# Design review: a minibinder for a bacterial major tail tube protein

Target, the major tail tube protein: MADVNKIPQTLIGFAVYGDSDEMIGVADVELPDLEATTVEIKGAGIAGAADMPIMGHYGGMGLTINWRAITGNHIALSAPKAHDLTIRGSIQHYDAGTGEHATAPLKVVVKAAPKKTGLGKLDTGEQMDASAEFEVLYIKITLDDDEVLEIDKFNYICKIGDTDYLESVRADLGK

Starting binder, 74 residues: SRLRAAERVRRIFRILFELLRSGALKSGITFAILRQLPEAAEIPEELLRAVGEGSLEALLAVIDELERRIRAAQ

This is the structural model for those sequences.
């Protein structure tokens, strides 16, 4: 008998939905990262670096979806176009104030295009495996109704918390 | 209010810790979000840098320090 209580407590699975709110499956998701040393928070005093926020020049925001269970047509995501995805999770955490575990919703909205896998698929005729990689063009992360991050590579949006790092750049471009 | 601000800080930091521990978020995004909180100005830069390099121990130390300061201010 497999011992299901060996599953790590830190493992979090997410439900993934397509454009029409159809559930595609449940997955482990690896969201894009930012270089920690290249993120400058404006208003941090005299360290006013003349550097533009580096987040406006993201050429490689990757998203990895490792499917655990598929209930919809995940192969449609291999089409060479941007797909609108909504990724939902429930984050369990310990609340020291109540002494109990509590949950908080996570919502991630992305516009993402598959990386080059469509050409290889046509050549071999094989189906994609359970792991898929995407280039992220737009991402918005909401933690428990708090929008904490929004990045749009083509519209020059980079918001973290209430700070809009590229507002002046958009104004300079007439956007 | 101060109570609502304290609850926001606790909630966000604990959520970020669980997301970082699970691998769903990476250290760079976690660091960027953490630095936007007003309380980050009181945190030693070396500790924040360690969070940005992926140290879960550093993130827990930040959480404990912030909760301690919030309790002391109440």
């Amino acid at each position: 008998m497999a011992d299901v209580n060996k599953i790590p407590q830190t493992l979090i699975g997410f439900a993934v939905y397509g454009d029409s709110d159809e559930m595609i499956g449940v997955a482990d998701v690896e969201l894009p990262d930012l270089e920690a040393t290249t993120v400058e928070i404006k208003g941090a005093g005299i360290a006013g670096a003349a550097d533009m926020p580096i987040m406006g020049h993201y050429g490689g925001m990757g998203l990895t979806i490792n499917w655990r269970a598929i209930t919809g047509n995940h192969i449609a995501l291999s089409a060479p176009k941007a797909h609108d995805l909504t990724i939902r999770g429930s984050i369990q955490h310990y609340d020291a104030g109540t002494g109990e575990h509590a949950t908080a919703p996570l919502k991630v909205v992305v516009k993402a295009a598959p990386k080059k896998t469509g050409l290889g698929k046509l050549d071999t005729g094989e189906q994609m495996d359970a792991s898929a990689e995407f280039e992220v063009l737009y991402i918005k992360i909401t933690l428990d109704d708090d929008e904490v991050l929004e990045i749009d590579k083509f519209n020059y949006i980079c918001k973290i918390g209430d700070t809009d790092y590229l507002e002046s750049v958009r104004a300079d471009l007439g956007k | 209010s101060r109570l609502r601000a304290a609850e926001r800080v606790r909630r966000i930091f604990r959520i970020l810790f669980e997301l970082l521990r699970s691998g769903a978020l990476k250290s760079g995004i976690t660091f960027a979000i953490l630095r936007q909180l007003p309380e980050a100005a009181e945190i030693p830069e070396e500790l924040l840098r360690a969070v940005g390099e992926g140290s879960l121990e550093a993130l827990l130390a930040v959480i404990d320090e912030l909760e301690r300061r919030i309790r002391a201010a109440q």

The site combined hydrophobic strand residues of the target, including Phe14, Ile91, Leu143, Val148 and Ile160, with loops carrying Asp33 and Asp144. The binder's first helix lay against the strands and paired its arginines with nearby aspartates. Its following loop and second helix ran along target Glu30 to Leu34 and reached target Tyr165. All structures and outcomes here were computed with a model, and none was measured.

## 1. L25W

L25W was predicted to weaken binding sharply. Binder Leu25, in the loop after the first helix, had rested against target Leu31, and with tryptophan the model could not place the binder reliably. The indole was probably too bulky for this spot. The starting sequence remained the working design.

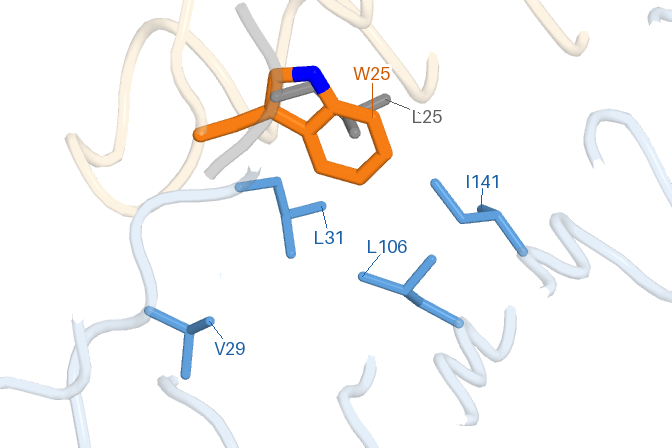
L25W beside target Val29, Leu31, Leu106 and Ile141, with the old side chain gray, the new one orange and target residues blue. Dashes in these pictures mark polar contacts in a single prediction; the text follows the consensus of the predictions, so the two can differ.

## 2. Q36L

Q36L was computed to be unfavorable and was dropped. From the binder's second helix, Gln36 had touched target Ile160 and hydrogen-bonded to target Thr163 and Tyr165. The variant had no dependable binding mode. Leucine's side chain cannot form hydrogen bonds, which suggests that polarity mattered here.

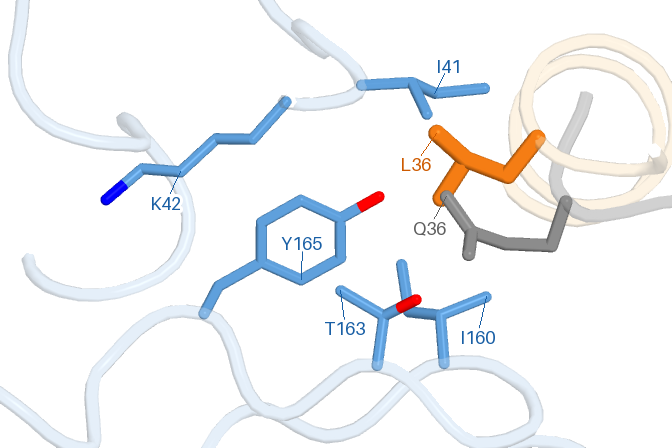
Q36L laid onto the earlier pose, with target Ile41, Lys42, Ile160, Thr163 and Tyr165.

## 3. L19E and I29Y

With L19E and I29Y, the design was far less likely to bind, by the model. Binder Leu19, in the first helix, had contacted target Ile91, while binder Ile29, in the second, had fitted against target Pro32 to Leu34 and Leu149. No convincing complex emerged. A carboxylate on a hydrophobic surface or a large ring crowding the loop could each have been responsible. Neither mutation was kept.

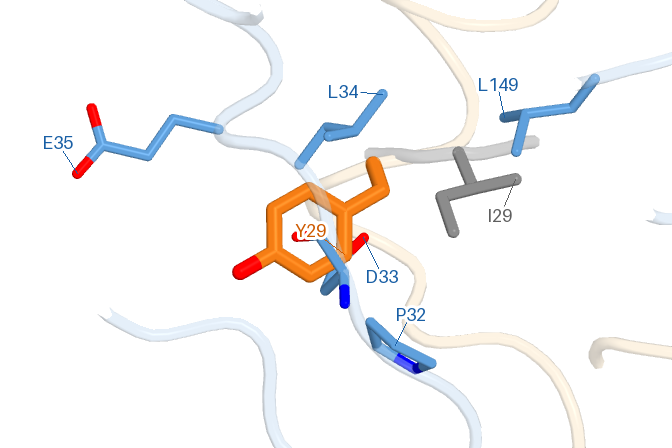
I29Y superimposed on the earlier pose, with target Pro32 to Glu35 and Leu149.

## 4. A24S and I29T

The modelled interface improved with A24S and I29T, and both entered the working design. In the binder's loop, Ser24 retained alanine's contact with target Phe14 and its backbone pairing with target Leu31. Binder Thr29 kept the backbone hydrogen bond to target Asp33 and exchanged isoleucine's packing for hydrogen bonds to the backbone of target Pro32 and Leu34. A small hydroxyl side chain plausibly suits that exposed backbone, although neither mutation was tested alone.

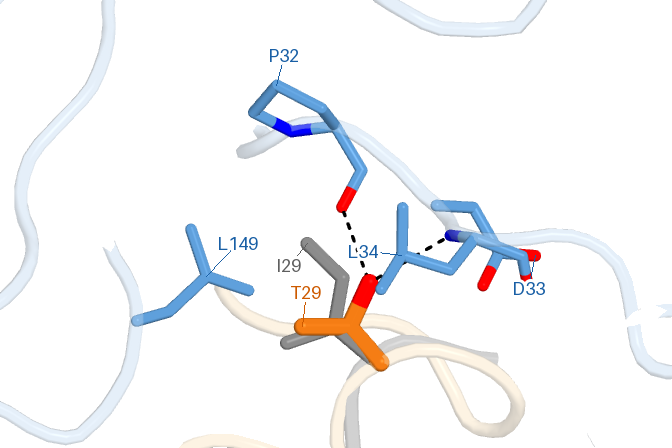
I29T beside target Pro32, Asp33, Leu34 and Leu149.

## 5. L37Y

L37Y was predicted to strengthen binding greatly and was carried forward. Binder Leu37, in the loop after the second helix, had lacked a stable partner, whereas tyrosine hydrogen-bonded to target Asp146. Its longer reach and hydroxyl probably helped it engage this acidic edge. Elsewhere, binder Glu18 and Arg21 gained hydrogen bonds to target Thr10 and the Ile7 backbone, respectively.

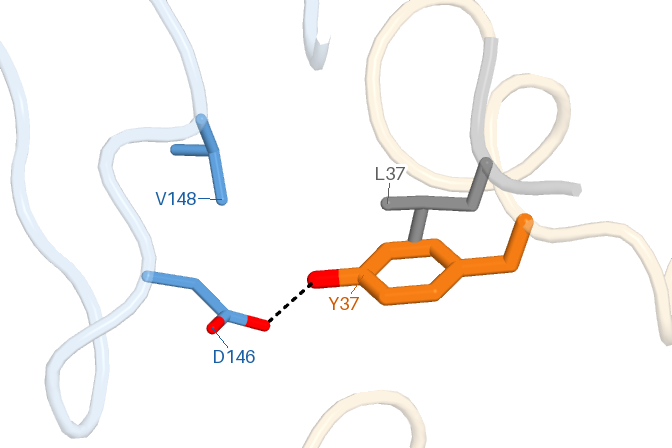
L37Y with target Asp146 and Val148.

## 6. L19K

By the score, L19K was far inferior to the working design and was discarded. Binder Leu19 had nestled against target Ile91 and Leu143, and the lysine variant could not be positioned with confidence. The likely cost was burying a charge among hydrocarbon side chains, a reading that also fits the glutamate in round 3.

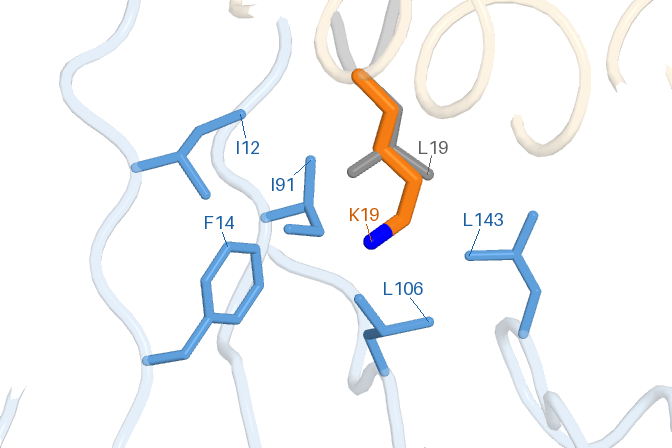
L19K laid onto the earlier pose, among target Ile12, Phe14, Ile91, Leu106 and Leu143.

## 7. D64E

D64E left predicted binding essentially unchanged and was not adopted. Asp64, in the binder's fourth helix, had touched target Met1. Glutamate preserved the charge but found no lasting partner, so this contact with the target's terminus appeared dispensable.

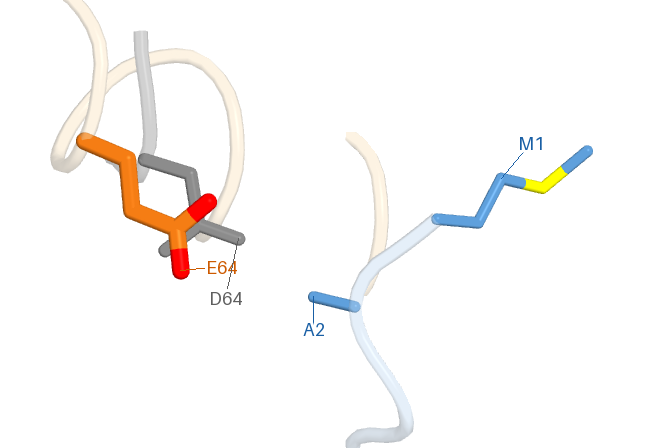
D64E near target Met1 and Ala2.

## 8. I15R and L47F

The modelled interface deteriorated with I15R and L47F, and the pair was set aside. In the binder's first helix, Arg15 kept much of isoleucine's packing, lost target His93 and formed a salt bridge to target Asp144. Meanwhile, binder Arg11 lost its own bridge to that aspartate, and binder Tyr37 lost its bond to target Asp146. Position 47, in the binder's third helix, had no persistent target contact with either side chain. This round alone could not apportion the loss.

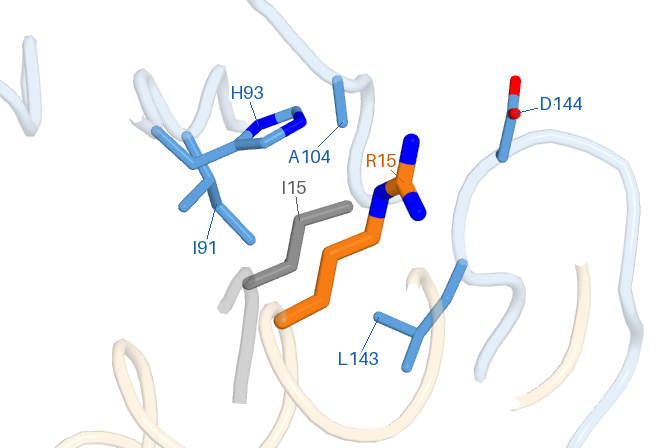
I15R among target Ile91, His93, Ala104, Leu143 and Asp144.

## 9. E45H

E45H was computed to be highly unfavorable and was not kept. Glu45, in the binder's third helix, had made no regular contact with the target. Histidine touched target Glu35, binder Arg49 formed a salt bridge to the same residue, and the binder shifted. Binder Ile15 and Glu18 both lost target His93, so the new contacts may have come at the expense of the first helix's seating.

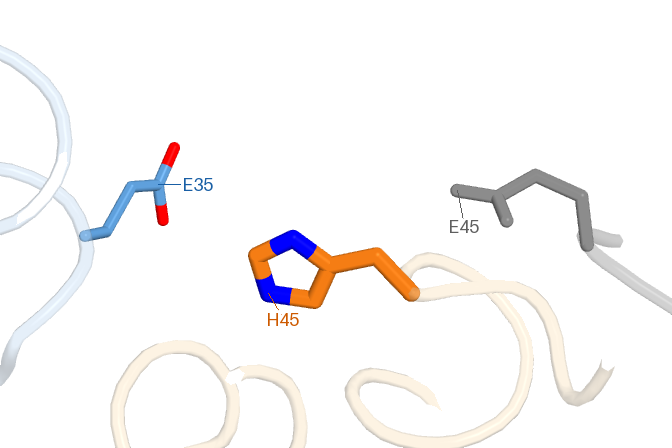
E45H near target Glu35, with the old binder laid onto the new pose.

## 10. T29L and Y37K

Together, T29L and Y37K were predicted to weaken binding severely, and the working design stood. Binder Leu29 lay against target Leu34 and Leu149 but could not reproduce threonine's side-chain hydrogen bonds. Binder Lys37 formed a salt bridge with target Asp146, while binder Arg8 lost its bridge there. The new packing and charge pair apparently failed to repay these losses, though each mutation's share remained unknown.

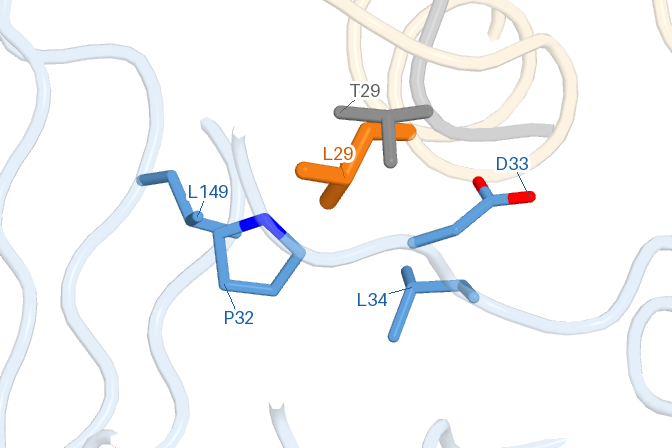
T29L with target Pro32, Asp33, Leu34 and Leu149.

## 11. R10L and F31Y

The variant carrying R10L and F31Y was about as likely to bind as the working design, by the model, and was not adopted. Leucine removed the salt bridge from binder Arg10, in the first helix, to target Asp95. Neither aromatic residue at position 31, in the binder's second helix, engaged the target consistently. The bridge therefore seemed to contribute little.

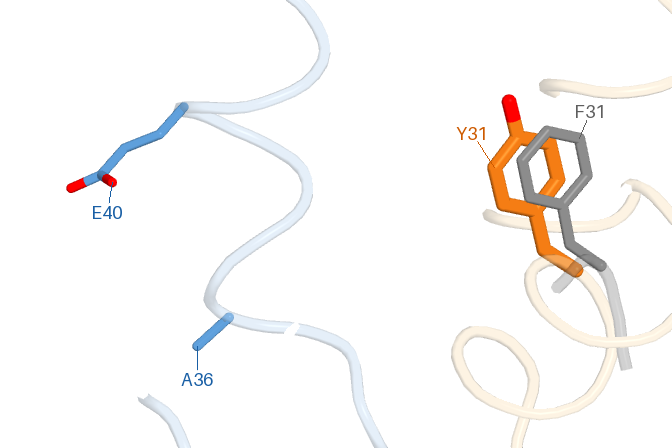
F31Y with target Ala36 and Glu40.

## 12. I15R

On its own, I15R was computed to be neutral, and isoleucine stayed. Binder Arg15 held on to target Ala104 and Leu143 but gave up target Ile91 and His93. It again took over the bridge to target Asp144 from binder Arg11, apparently an even trade. The decline in round 8 thus pointed to L47F or to the combination, though no direct contact at binder position 47 explained it.

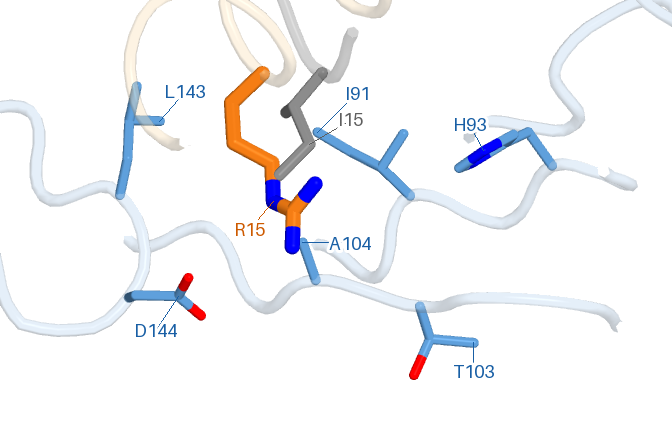
I15R beside target Ile91, His93, Thr103, Ala104, Leu143 and Asp144.

## 13. R8K and L19Y

R8K with L19Y was comparable to the working design by the score, and neither was carried forward. In the binder's first helix, Lys8 only grazed target Asp146, where arginine had formed a salt bridge. The binder shifted, and its Tyr19 lay against target Phe14, Ile91, Ala104 and Leu106, hydrogen-bonding to the backbone of target Gly89, Ser90 and Ala104. This patch seemed to accept a large uncharged residue, although opposing effects of the mutations may have cancelled.

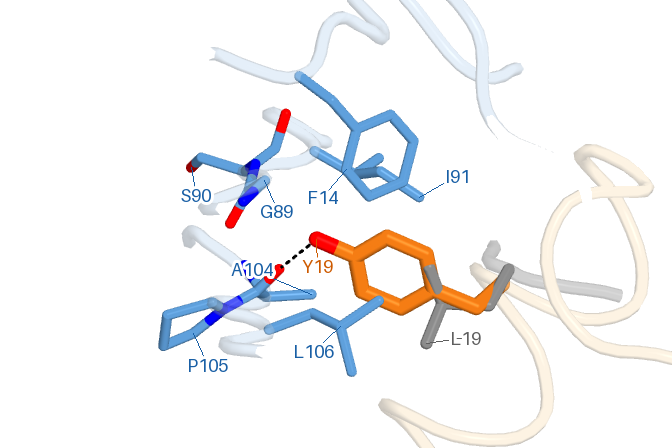
L19Y among target Phe14, Gly89 to Ile91 and Ala104 to Leu106.

## 14. I12A and R14E

With I12A and R14E, the modelled interface deteriorated markedly, and both were dropped. In the binder's first helix, Ile12 had contacted target Leu143 and Arg14 had leaned on target His93. Their replacements scarcely reached those partners. Alanine offered less hydrophobic surface, and glutamate brought negative charge toward an acidic site, so either could have contributed.

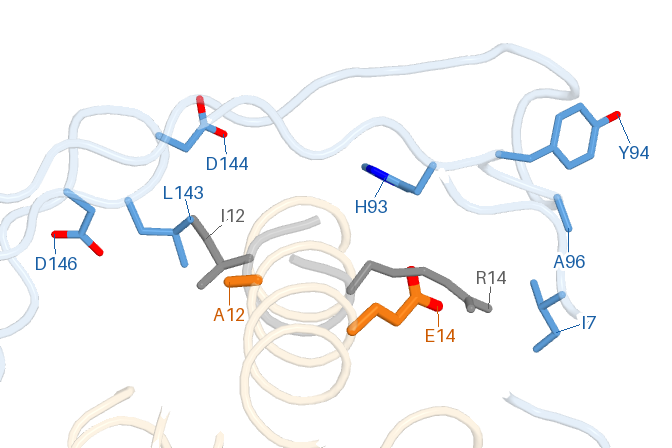
R14E and I12A with target Ile7, His93, Tyr94, Ala96, Leu143, Asp144 and Asp146.

## 15. Q36S

Q36S was computed to be favorable and joined the working design. Like glutamine, binder Ser36 touched target Ile160 and hydrogen-bonded to target Tyr165. Its backbone now also bonded to target Thr163 and the backbone of target Asp162, while binder Arg8 gained a salt bridge to that aspartate. The shorter side chain probably let the helix approach the loop while retaining the polarity that leucine lacked in round 2.

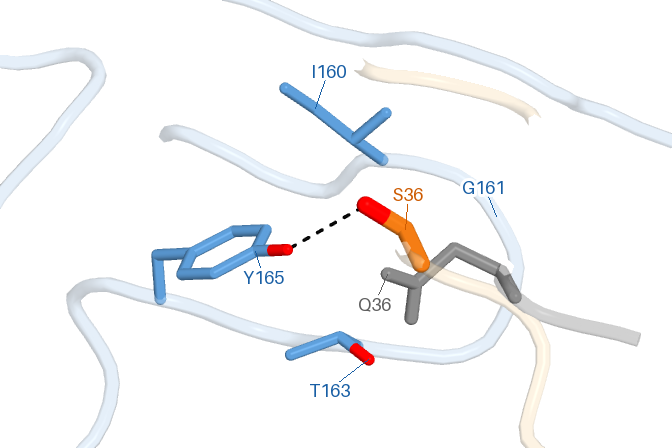
Q36S beside target Ile160, Gly161, Thr163 and Tyr165.

## The final design

The highest-ranked variant carried A24S, I29T, Q36S and L37Y. It was far superior to the start by the score, and its interface was predicted with confidence.

Final binder: SRLRAAERVRRIFRILFELLRSGSLKSGTTFAILRSYPEAAEIPEELLRAVGEGSLEALLAVIDELERRIRAAQ

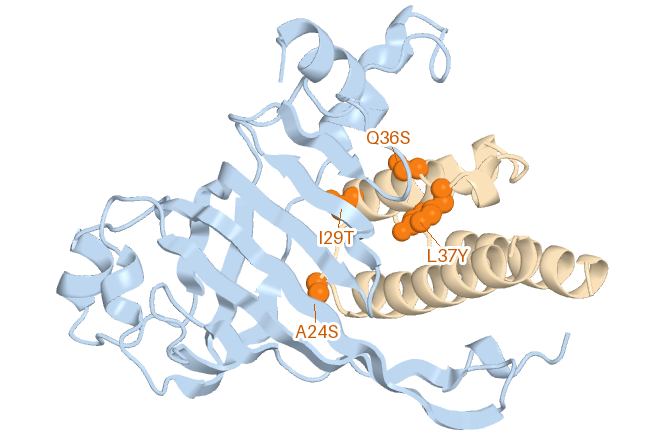
The final complex, with the target pale blue, the binder pale orange and side chains that differ from the start as orange spheres.

## What this target wants from a binder

The predictions favored a hydrophobic face at binder positions 12, 15, 16 and 19, covering target Ile91, Leu143 and Val148, with binder Arg8 and Arg11 meeting the neighboring aspartates. Binder position 15 tolerated arginine, whereas position 19 appeared to need an uncharged side chain. Leucine was much preferred to tryptophan at binder position 25.

Along the target's loops, the model favored small hydroxyl residues on the binder: Ser36, and Ser24 with Thr29 as a pair. Tyrosine at binder position 37 gave the largest predicted gain. In the final complex it lay against target Gly161 and Asp162, so its value may extend beyond the earlier hydrogen bond to target Asp146.

The binder changes to avoid, by these predictions, were charge at 19, extra bulk at 25, leucine at 36 and histidine at 45, along with the pairs T29L with Y37K, I12A with R14E, and I15R with L47F. New salt bridges brought no predicted benefit in variants where they displaced existing ones or the binder shifted.